User: The target is small ribosomal subunit protein bS6c from Gracilaria tenuistipitata var. liui: MNLNKYETIYILQPNITESENLILINEYKALIKKYGGNNIVVQHKGRRHLNYNIKSYYDGIYVQINYTASSNLVRILEKAMRLSQHVIRYMTIKNCHMNDIKI

The starting antibody Fv, numbered sequentially along each chain, is: VH: QVQLVQSGAEVKKPGSSVKVSCKASGYIFDDYTISWVRQAPGQGLEYLGIIAPLFGIANYNEKFKGRVTITADKSTSTAYMELSSLRSEDTAVYYCARSYSFFIASPSGFDVWGQGTMVTVSS VL: DVVMTQSPLSLPVTLGQPASISCRSSQSLLSANGNTYLYWFQQRPGQSPRRLIYKVSNRDSGVPDRFSGSGSGTDFTLKISRVEAEDVGVYYCMQSLRLPHTFGQGTKLEIK

Predicted structure:
């Protein structure tokens, strides 16, 4: 199975509570582990003004997850984010695949 | 057939604890969350909390935080709700309900309910 | 907590006549994913609750088409086009957007 380093940034609706956010983060971490992912690092990037409104939101709460996974796991994670009632937007970048690994 | 079967009625004294079971069948237990809801005699429905059995993650209504514990046993497809420090106002029918899924889109959300478990707290 | 307010709380209806139950939430139930997380349940005397409507207007399998749901944002309605004797019971709206999940007070539907 091919494993690569990924970075997923997702944006939460601004009225999400700390409790709801914690539950969601723990669920994504557990989902990644279930499907063979590892090296999970979560960074809370805070509330930020959106460059343009997304689904009638002008602000969002940014969260970044770095992890090592198969491409299949990425699809599963993104599906969960697409179905989430609190995620406005998400994007995944396959990163560190060329230069960072050799440093 | 999807089914939730709960443990039988209980009579308890104030200050004790009760643990109600909810056995699931007819679906993949790990695909759905289980929520607990109670109904005092002649009253409405009140949410207690939820568990995701796949992840072992539970969340509780703050009204009951510190008194309610929700667990799941994946090997027996059974969820449990334990309420401690019982008071007479905890007398109610306690329901489990299958709630939402991370893997299956709509129409999830309280679509299957257990038969209810009467818990009576009296001295 | 999101407060769910139903009206009326008691609803006597003549058989064959329409019935309408209102539910209002203290905040919008519209999710970032475009869904609105408002549900309707029926509880017949002595029975567990049964889901009728999910996500505002979607009727569950086996629910008669005389039941319909509508609304948006904070204002929602359950309608029964022609009340039948089997419709006697208590009807609850519920929101599942925010934790804790919360229910309306219930509307007791009775036949006159």
């Amino acid at each position: 199975m091919n494993l690569n380093k990924y970075e997923t940034i997702y944006i939460l609706q601004p009225n999400i509570t700390e409790s709801e956010n914690l539950i969601l983060i723990n669920e994504y971490k557990a989902l990644i582990k279930k499907y063979g992912g590892n090296n999970i690092v979560v960074q809370h990037k805070g509330r930020r003004h959106l460059n343009y409104n997304i689904k009638s939101y002008y602000d969002g709460i940014y969260v970044q997850i770095n992890y090592t996974a198969s491409s299949n796991l990425v699809r599963i994670l993104e599906k969960a984010m697409r179905l989430s009632q609190h995620v406005i937007r998400y994007m995944t970048i396959k990163n560190c695949h060329m230069n960072d690994i050799k440093i | 057939q999807v089914q939730l079967v709960q443990s039988g009625a209980e009579v308890k004294k104030p200050g004790s604890s009760v643990k109600v079971s909810c056995k699931a069948s007819g679906y993949i237990f790990d695909d759905y969350t289980i929520s607990w809801v109670r109904q005092a005699p002649g009253q409405g429905l009140e949410y207690l909390g939820i568990i995701a059995p796949l992840f072992g993650i539970a969340n509780y209504n703050e009204k009951f935080k510190g008194r309610v514990t929700i667990t799941a046993d994946k090997s027996t497809s059974t969820a449990y709700m334990e309420l401690s420090s019982l008071r007479s106002e905890d007398t109610a029918v306690y329901y489990c309900a299958r709630s939402y899924s991370f893997f299956i889109a709509s129409p999830s959300g309280f679509d299957v309910w257990g038969q209810g478990t009467m818990v009576t707290v009296s001295s | 907590d999101v407060v769910m307010t139903q009206s009326p709380l008691s609803l006597p209806v003549t058989l064959g006549q329409p019935a309408s139950i209102s539910c209002r939430s203290s905040q919008s139930l519209l999710s970032a994913n475009g869904n609105t997380y408002l549900y309707w349940f029926q509880q017949r005397p002595g029975q567990s609750p049964r889901r009728l409507i999910y996500k505002v207007s979607n009727r569950d399998s086996g629910v008669p088409d005389r039941f319909s749901g509508s609304g948006s944002g904070t204002d929602f309605t359950l309608k029964i086009s022609r009340v039948e004797a089997e419709d006697v019971g208590v009807y609850y709206c519920m929101q599942s957007l925010r934790l804790p999940h919360t229910f309306g007070q219930g509307t007791k539907l009775e036949i006159k």

Advisor: The structures and binding effects described here may be plausible, but they are computed, not measured.

User: What does VH Phe102Lys do?

Advisor: This CDR-H3 phenylalanine has no known partners, since the starting Fv cannot be placed reliably. The swap is expected to enhance affinity greatly and becomes the running best. The lysine only grazes target Tyr35, so its contacts do not explain the gain.

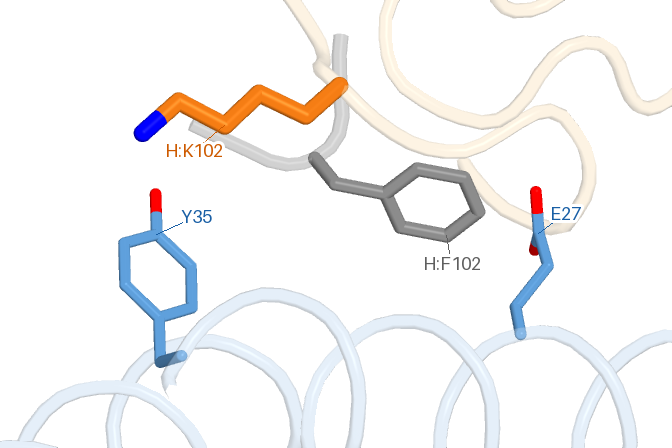
VH Phe102Lys with target Glu27 and Tyr35, showing the old side chain in gray, the new in orange and target residues in blue. Each close-up shows one of several predicted models, with close polar atoms joined by dashes; some don't hold up in repeat predictions, and the text doesn't count them.

User: What about VH Ala105Trp/VL Asn33Gln?

Advisor: In CDR-H3, the alanine touches target Leu24 and hydrogen-bonds through its backbone to Glu27. In CDR-L1, the asparagine bonds to the target backbone at Leu83 and Ser84. This variant is expected to be a weaker binder and is dropped. Tryptophan reaches more target residues, including Glu20, Ile23 and His86, while glutamine bonds to the backbone of Arg82, Ser84 and Val87. Either larger side chain may displace its loop.

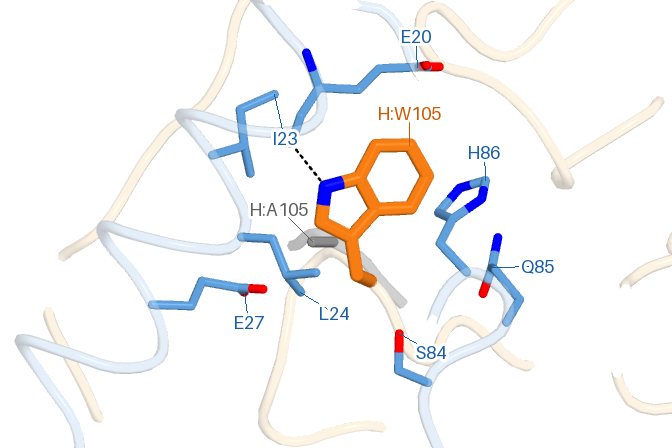
VH Ala105Trp with target Glu20, Leu24, Glu27 and His86.

User: And VH Ala105Ser?

Advisor: Replacing that same alanine beside target Leu24 and Glu27 is expected to enhance affinity slightly, and the swap is kept. Serine preserves both contacts and adds a backbone bond to target Gln85. Its hydroxyl also bonds to the Glu27 carboxylate, probably helping at little cost in space.

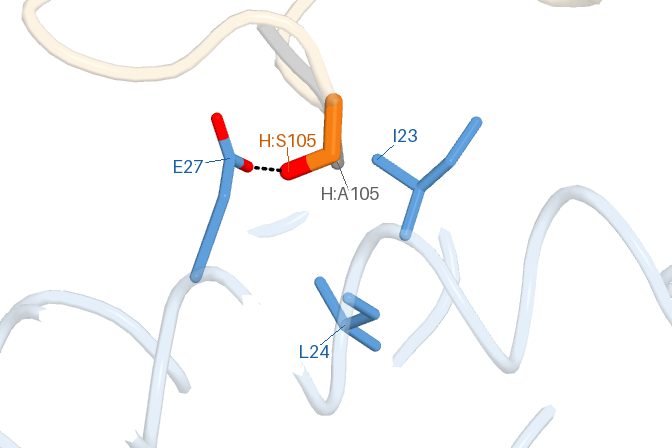
VH Ala105Ser with target Ile23, Leu24 and Glu27.

User: How does VL Leu99Asn fare?

Advisor: The CDR-L3 leucine bonds through its backbone to target Glu20. Predicted affinity hardly moves, so the running best stands. Asparagine retains that bond, which needs no particular side chain, and rests against target Glu20 and Ile23, but VL Ala32 loses two hydrogen bonds.

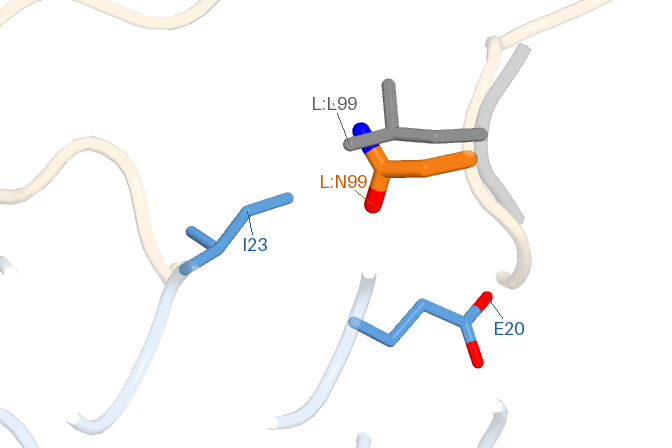
VL Leu99Asn with target Glu20 and Ile23.

User: What happens with VL Ala32Thr?

Advisor: This CDR-L1 alanine lies against target His86 and Ile88, its backbone bonding to Lys55 and Gln85. The variant is expected to bind about equally well and is not kept. Threonine bonds to the target backbone at Gln85 and Val87, but losses nearby, including VL Tyr37 against Gln85, may cancel the benefit.

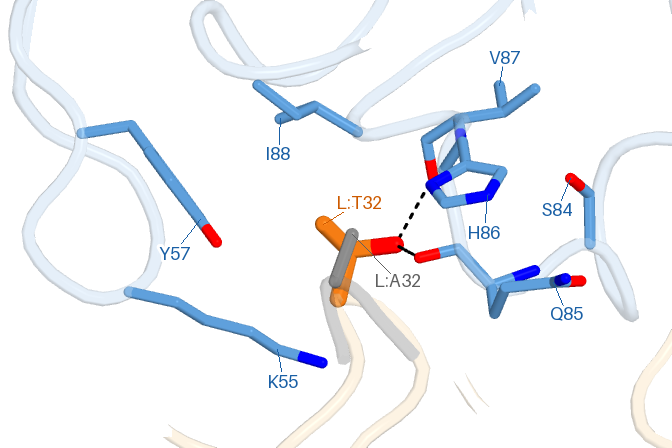
VL Ala32Thr with target Lys55, Gln85, Val87 and Ile88.

User: And VH Ile104Arg/VL Ala32Tyr?

Advisor: The CDR-H3 isoleucine touches target Ile23 and Glu27, and the alanine sits against His86 and Ile88. The pair is expected to reduce affinity sharply and is discarded. No reliable complex emerges. Charge beside target Ile23 or bulk in CDR-L1 could be responsible.

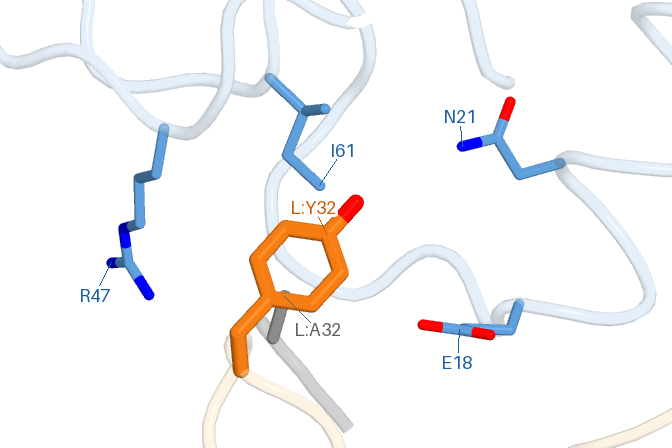
VL Ala32Tyr, with the old binder overlaid on the new pose, beside target Glu18, Asn21, Arg47 and Ile61.

User: What about VH Phe103Arg?

Advisor: This CDR-H3 ring contacts target Glu27, Leu31 and Ala80. Affinity is expected to stay similar, and phenylalanine remains. Arginine loses Leu31 but keeps the other two, its long aliphatic stem perhaps standing in for the ring.

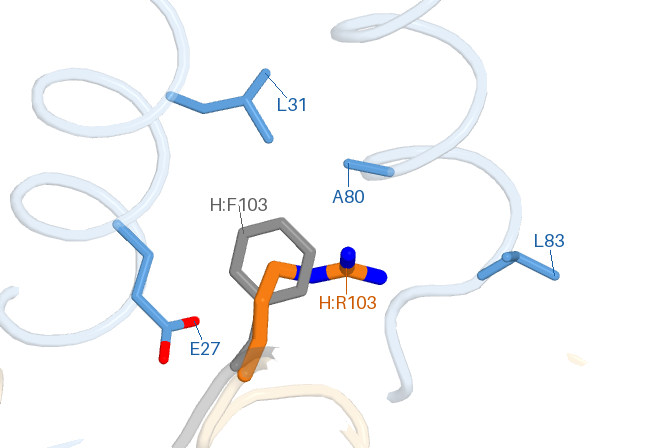
VH Phe103Arg with target Glu27, Leu31 and Ala80.

User: How about VH Ile57Arg/VL Asn33Leu?

Advisor: The CDR-H2 isoleucine meets target Glu27, while the asparagine bonds to the backbone of Leu83 and Ser84. A slightly weaker binder is expected, so neither swap stays. Arginine shifts to target Asn26, and leucine lies along Leu83 to Gln85 without hydrogen bonding. The missing bonds may matter, though the swaps cannot be separated.

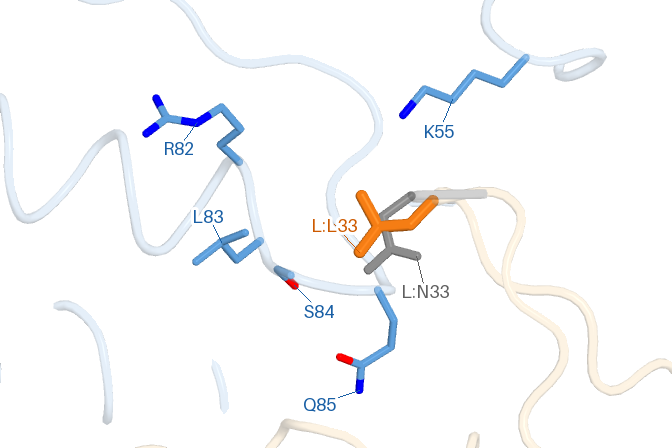
VL Asn33Leu with target Leu83, Ser84 and Gln85.

User: What does VL Ser31Tyr/VL Leu97Tyr do?

Advisor: Both residues touch target Gln85, from CDR-L1 and CDR-L3 respectively. No real change in affinity is expected, and the running best holds. VL Tyr31 spreads over target Gln13, Gln85 and His86, and VL Tyr97 bonds to Asn15. Contacts lost by VL Ala32 may offset these.

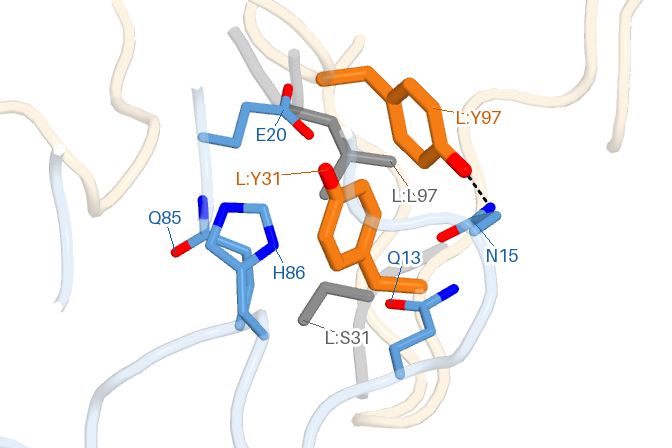
VL Ser31Tyr/VL Leu97Tyr with target Gln13, Asn15, Gln85 and His86.

User: And VH Phe55Tyr?

Advisor: This CDR-H2 ring covers Ala30 and Leu31 on a target helix. The variant is expected to be a comparable binder and is set aside. Tyrosine keeps both contacts and reaches target Lys34, suggesting that the shared ring does the work.

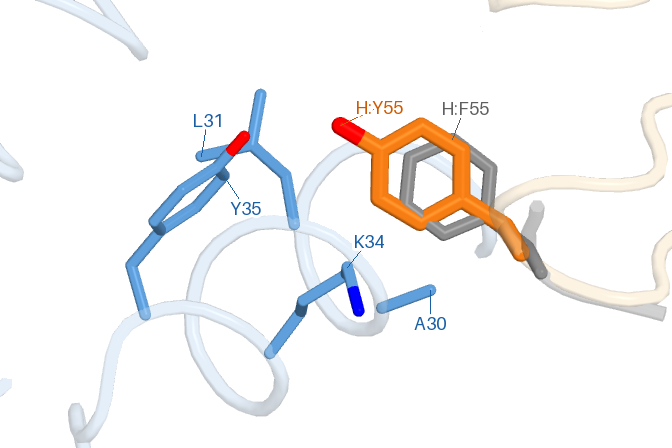
VH Phe55Tyr with target Ala30, Leu31 and Lys34.

User: What about VH Ser101Gly/VH Ser105Thr?

Advisor: VH Ser101 has no lasting target contact, whereas VH Ser105 touches target Leu24 and bonds to Glu27 and Gln85. This variant is expected to be a stronger binder and becomes the running best. Threonine keeps the bonds and adds packing against target Ile23 and Glu27, while VH Phe103 gains Tyr28. The extra methyl may improve the fit, or glycine, still without steady contact, may let CDR-H3 settle.

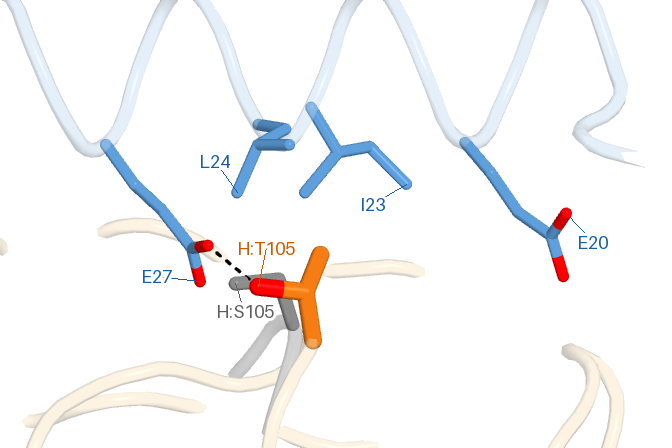
VH Ser105Thr with target Ile23, Leu24 and Glu27.

User: How does VH Phe55Trp/VH Ile104Arg fare?

Advisor: The phenylalanine now covers target Ala30, Leu31 and Lys34, and the isoleucine meets Ile23 and bonds through its backbone to Glu27. A far weaker binder is expected, and the pair is dropped. The Fv has no dependable placement. Both variants with VH Arg104 behave this way, which casts suspicion on it without isolating it.

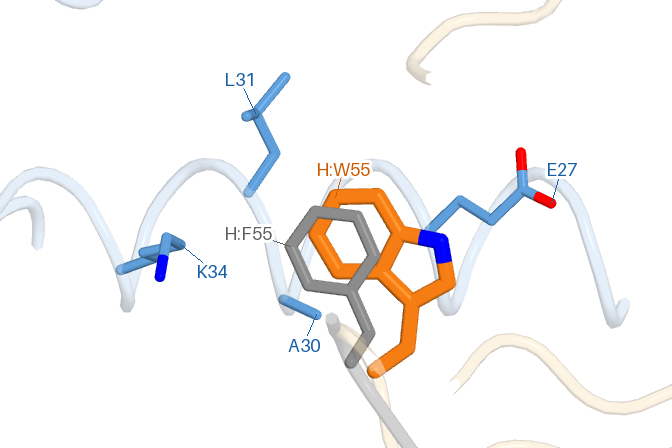
VH Phe55Trp with target Ala30, Leu31 and Lys34.

User: And VH Leu54Tyr/VH Ser106Phe?

Advisor: The CDR-H2 leucine leans on target Lys34, and the CDR-H3 serine skims Leu83 to Gln85. These swaps are expected to reduce affinity and are left out. Tyrosine adds a bond to target Tyr35 and phenylalanine meets Leu83, but VL Asn33 loses Ser84 and VL Tyr37 loses Gln85. Added bulk may disturb the light chain's hold.

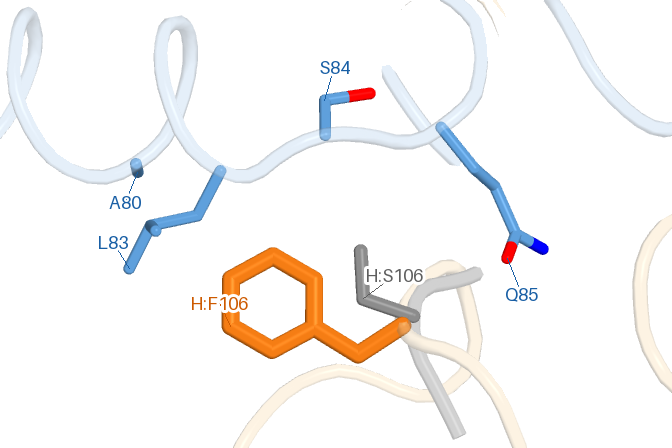
VH Ser106Phe with target Leu83, Ser84 and Gln85.

User: What happens with VH Phe103Arg/VL Arg98Asn?

Advisor: The phenylalanine contacts target Glu27, Tyr28, Leu31 and Ala80. The CDR-L3 arginine bonds to the target's Asn15 backbone and forms a salt bridge with Glu20. Affinity is expected to fall steeply, so both residues stay. Asparagine still bonds to Glu20 but offers no charge, and VH Arg103 touches only Glu27 and Ala80. Since VH Phe103Arg alone is neutral in an earlier background, the lost salt bridge is the likelier cause.

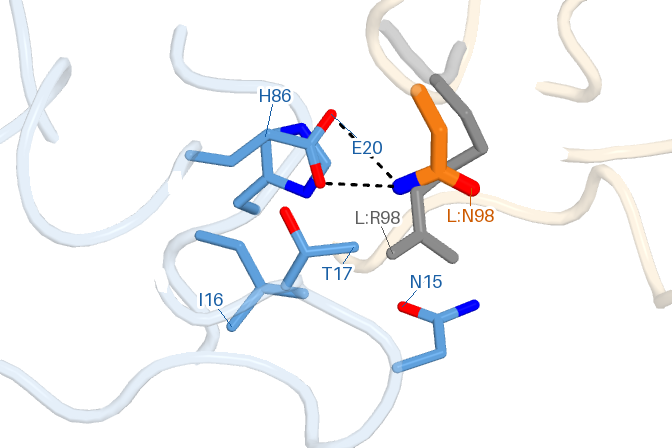
VL Arg98Asn with target Asn15 and Glu20.

User: What about VL Asn33Tyr?

Advisor: The asparagine's amide holds the target backbone at Leu83 and Ser84. The swap is expected to reduce affinity and is not adopted. Tyrosine bonds instead to the target backbone from Met81 to Leu83, while several VH contacts disappear. Its longer reach may shift the Fv.

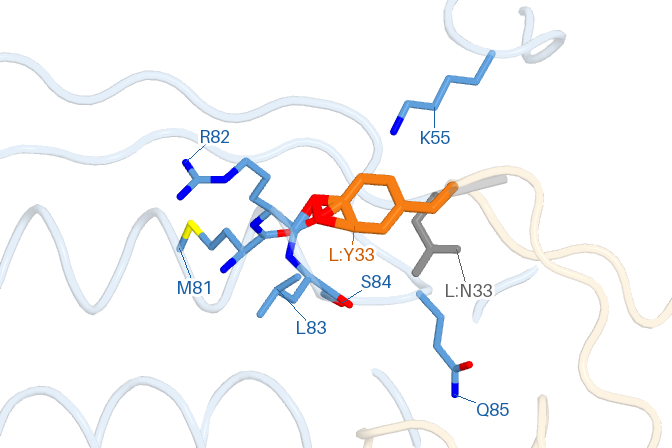
VL Asn33Tyr with target Met81, Arg82, Leu83 and Ser84.

User: And VH Phe55Ile/VH Thr105Asn?

Advisor: The ring covers target Ala30, Leu31 and Lys34, and the threonine nestles against Ile23, Leu24 and Glu27. The variant is expected to be a weaker binder, leaving the running best unchanged. Isoleucine reaches only target Glu27 and Ala30, while asparagine keeps the hydrogen bonds but packs against Leu24 alone. Poorer nonpolar contact at either site could explain it.

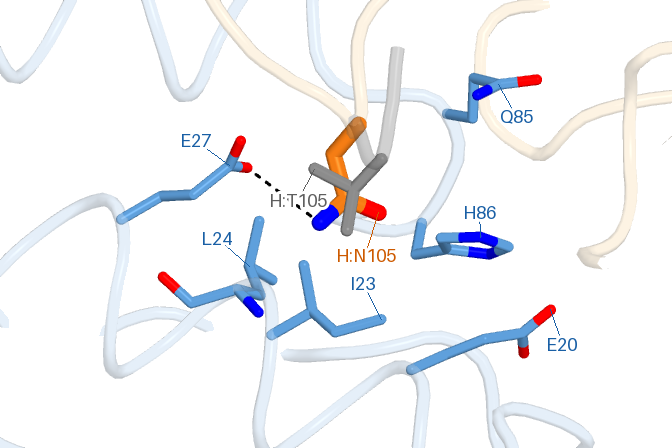
VH Thr105Asn with target Ile23, Leu24, Glu27 and Gln85.

User: How about VH Leu54Ala/VH Thr105Ser?

Advisor: The leucine touches target Lys34, and the threonine Ile23, Leu24 and Glu27. Expected affinity is about level, and the variant is not carried forward. Alanine scarcely reaches Lys34, and serine loses the packing but keeps the hydrogen bonds. This hints that the methyl is dispensable and that VH Gly101 may contribute to the earlier gain.

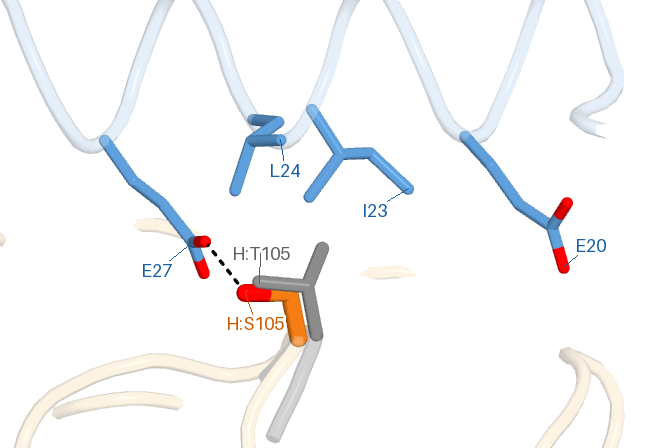
VH Thr105Ser with target Ile23, Leu24 and Glu27.

User: What does VH Ile104Asn/VL Ala32Phe do?

Advisor: The isoleucine rests on target Ile23, and the alanine on His86 and Ile88. The pair is expected to reduce affinity greatly and is discarded. With no trustworthy pose, the contacts offer no explanation, though lost hydrophobicity and a crowded CDR-L1 are both plausible.

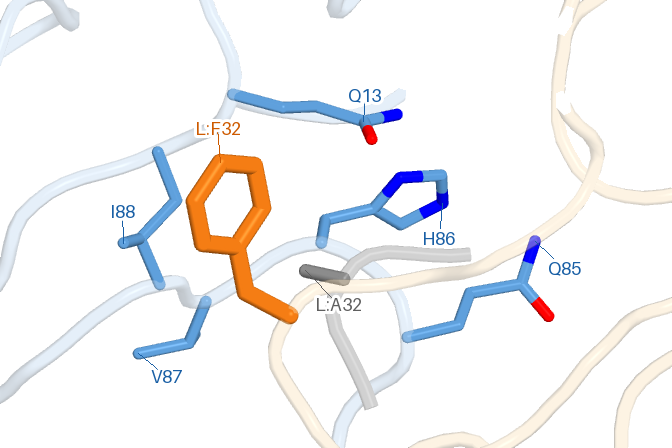
VL Ala32Phe with target Gln85, His86 and Ile88.

User: And VH Phe103Ile/VH Thr105His?

Advisor: The phenylalanine spans target Glu27, Tyr28, Leu31 and Ala80, and the threonine bonds to Glu27 and Gln85. A weaker binder is expected, so the running best stands. Isoleucine loses Ala80. Histidine reaches target Glu20 and His86 but gives up the Gln85 bond and the side-chain bond to Glu27. Its ring may be too large, though either swap could contribute.

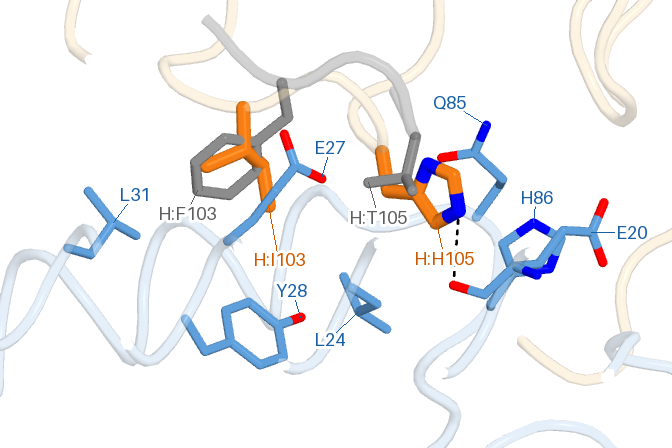
VH Phe103Ile/VH Thr105His with target Glu20, Glu27, Tyr28, Leu31 and His86.

User: Which design is best overall?

Advisor: The one carrying VH Ser101Gly/VH Phe102Lys/VH Ala105Thr, which is expected to be a far stronger binder than the start and has a confidently modelled interface: VH: QVQLVQSGAEVKKPGSSVKVSCKASGYIFDDYTISWVRQAPGQGLEYLGIIAPLFGIANYNEKFKGRVTITADKSTSTAYMELSSLRSEDTAVYYCARSYGKFITSPSGFDVWGQGTMVTVSS VL: DVVMTQSPLSLPVTLGQPASISCRSSQSLLSANGNTYLYWFQQRPGQSPRRLIYKVSNRDSGVPDRFSGSGSGTDFTLKISRVEAEDVGVYYCMQSLRLPHTFGQGTKLEIK

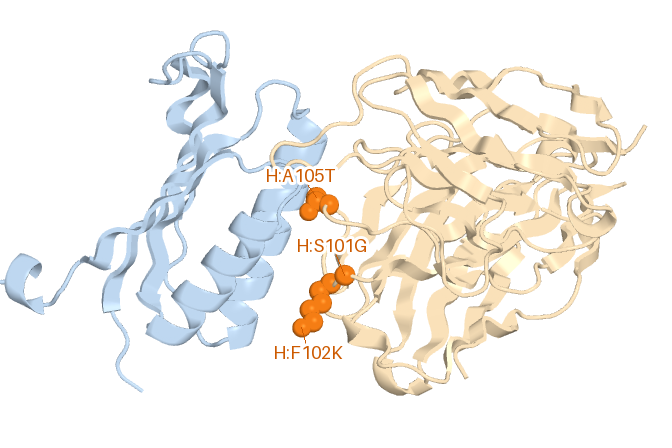
The final complex, with the target in pale blue, the binder in pale orange and the side chains changed from the start as orange spheres.

User: What does this target want from a binder?

Advisor: Along the target's helical face from Ile23 to Lys34, the predictions favor an aromatic ring at VH 55, hydrophobic VH Ile104, and a small hydroxyl side chain at VH 105 to bond with Glu27. VH Phe103 also lies there, although arginine is tolerated in one background. Lysine in place of phenylalanine at VH 102 gives the largest predicted gain despite minimal contact, and glycine at VH 101 may help.

In the light chain, they favor a small residue at VL 32, asparagine at VL 33 for the target's Leu83 and Ser84 backbone, and positively charged VL Arg98 opposite target Glu20.

They disfavor longer or nonpolar replacements at VL 33, polar or charged residues at VH 104, and rings at VH 105, VH 106 or VL 32, although most of that evidence comes from paired swaps. Extra contacts from a larger side chain often come with losses elsewhere in the modelled interface.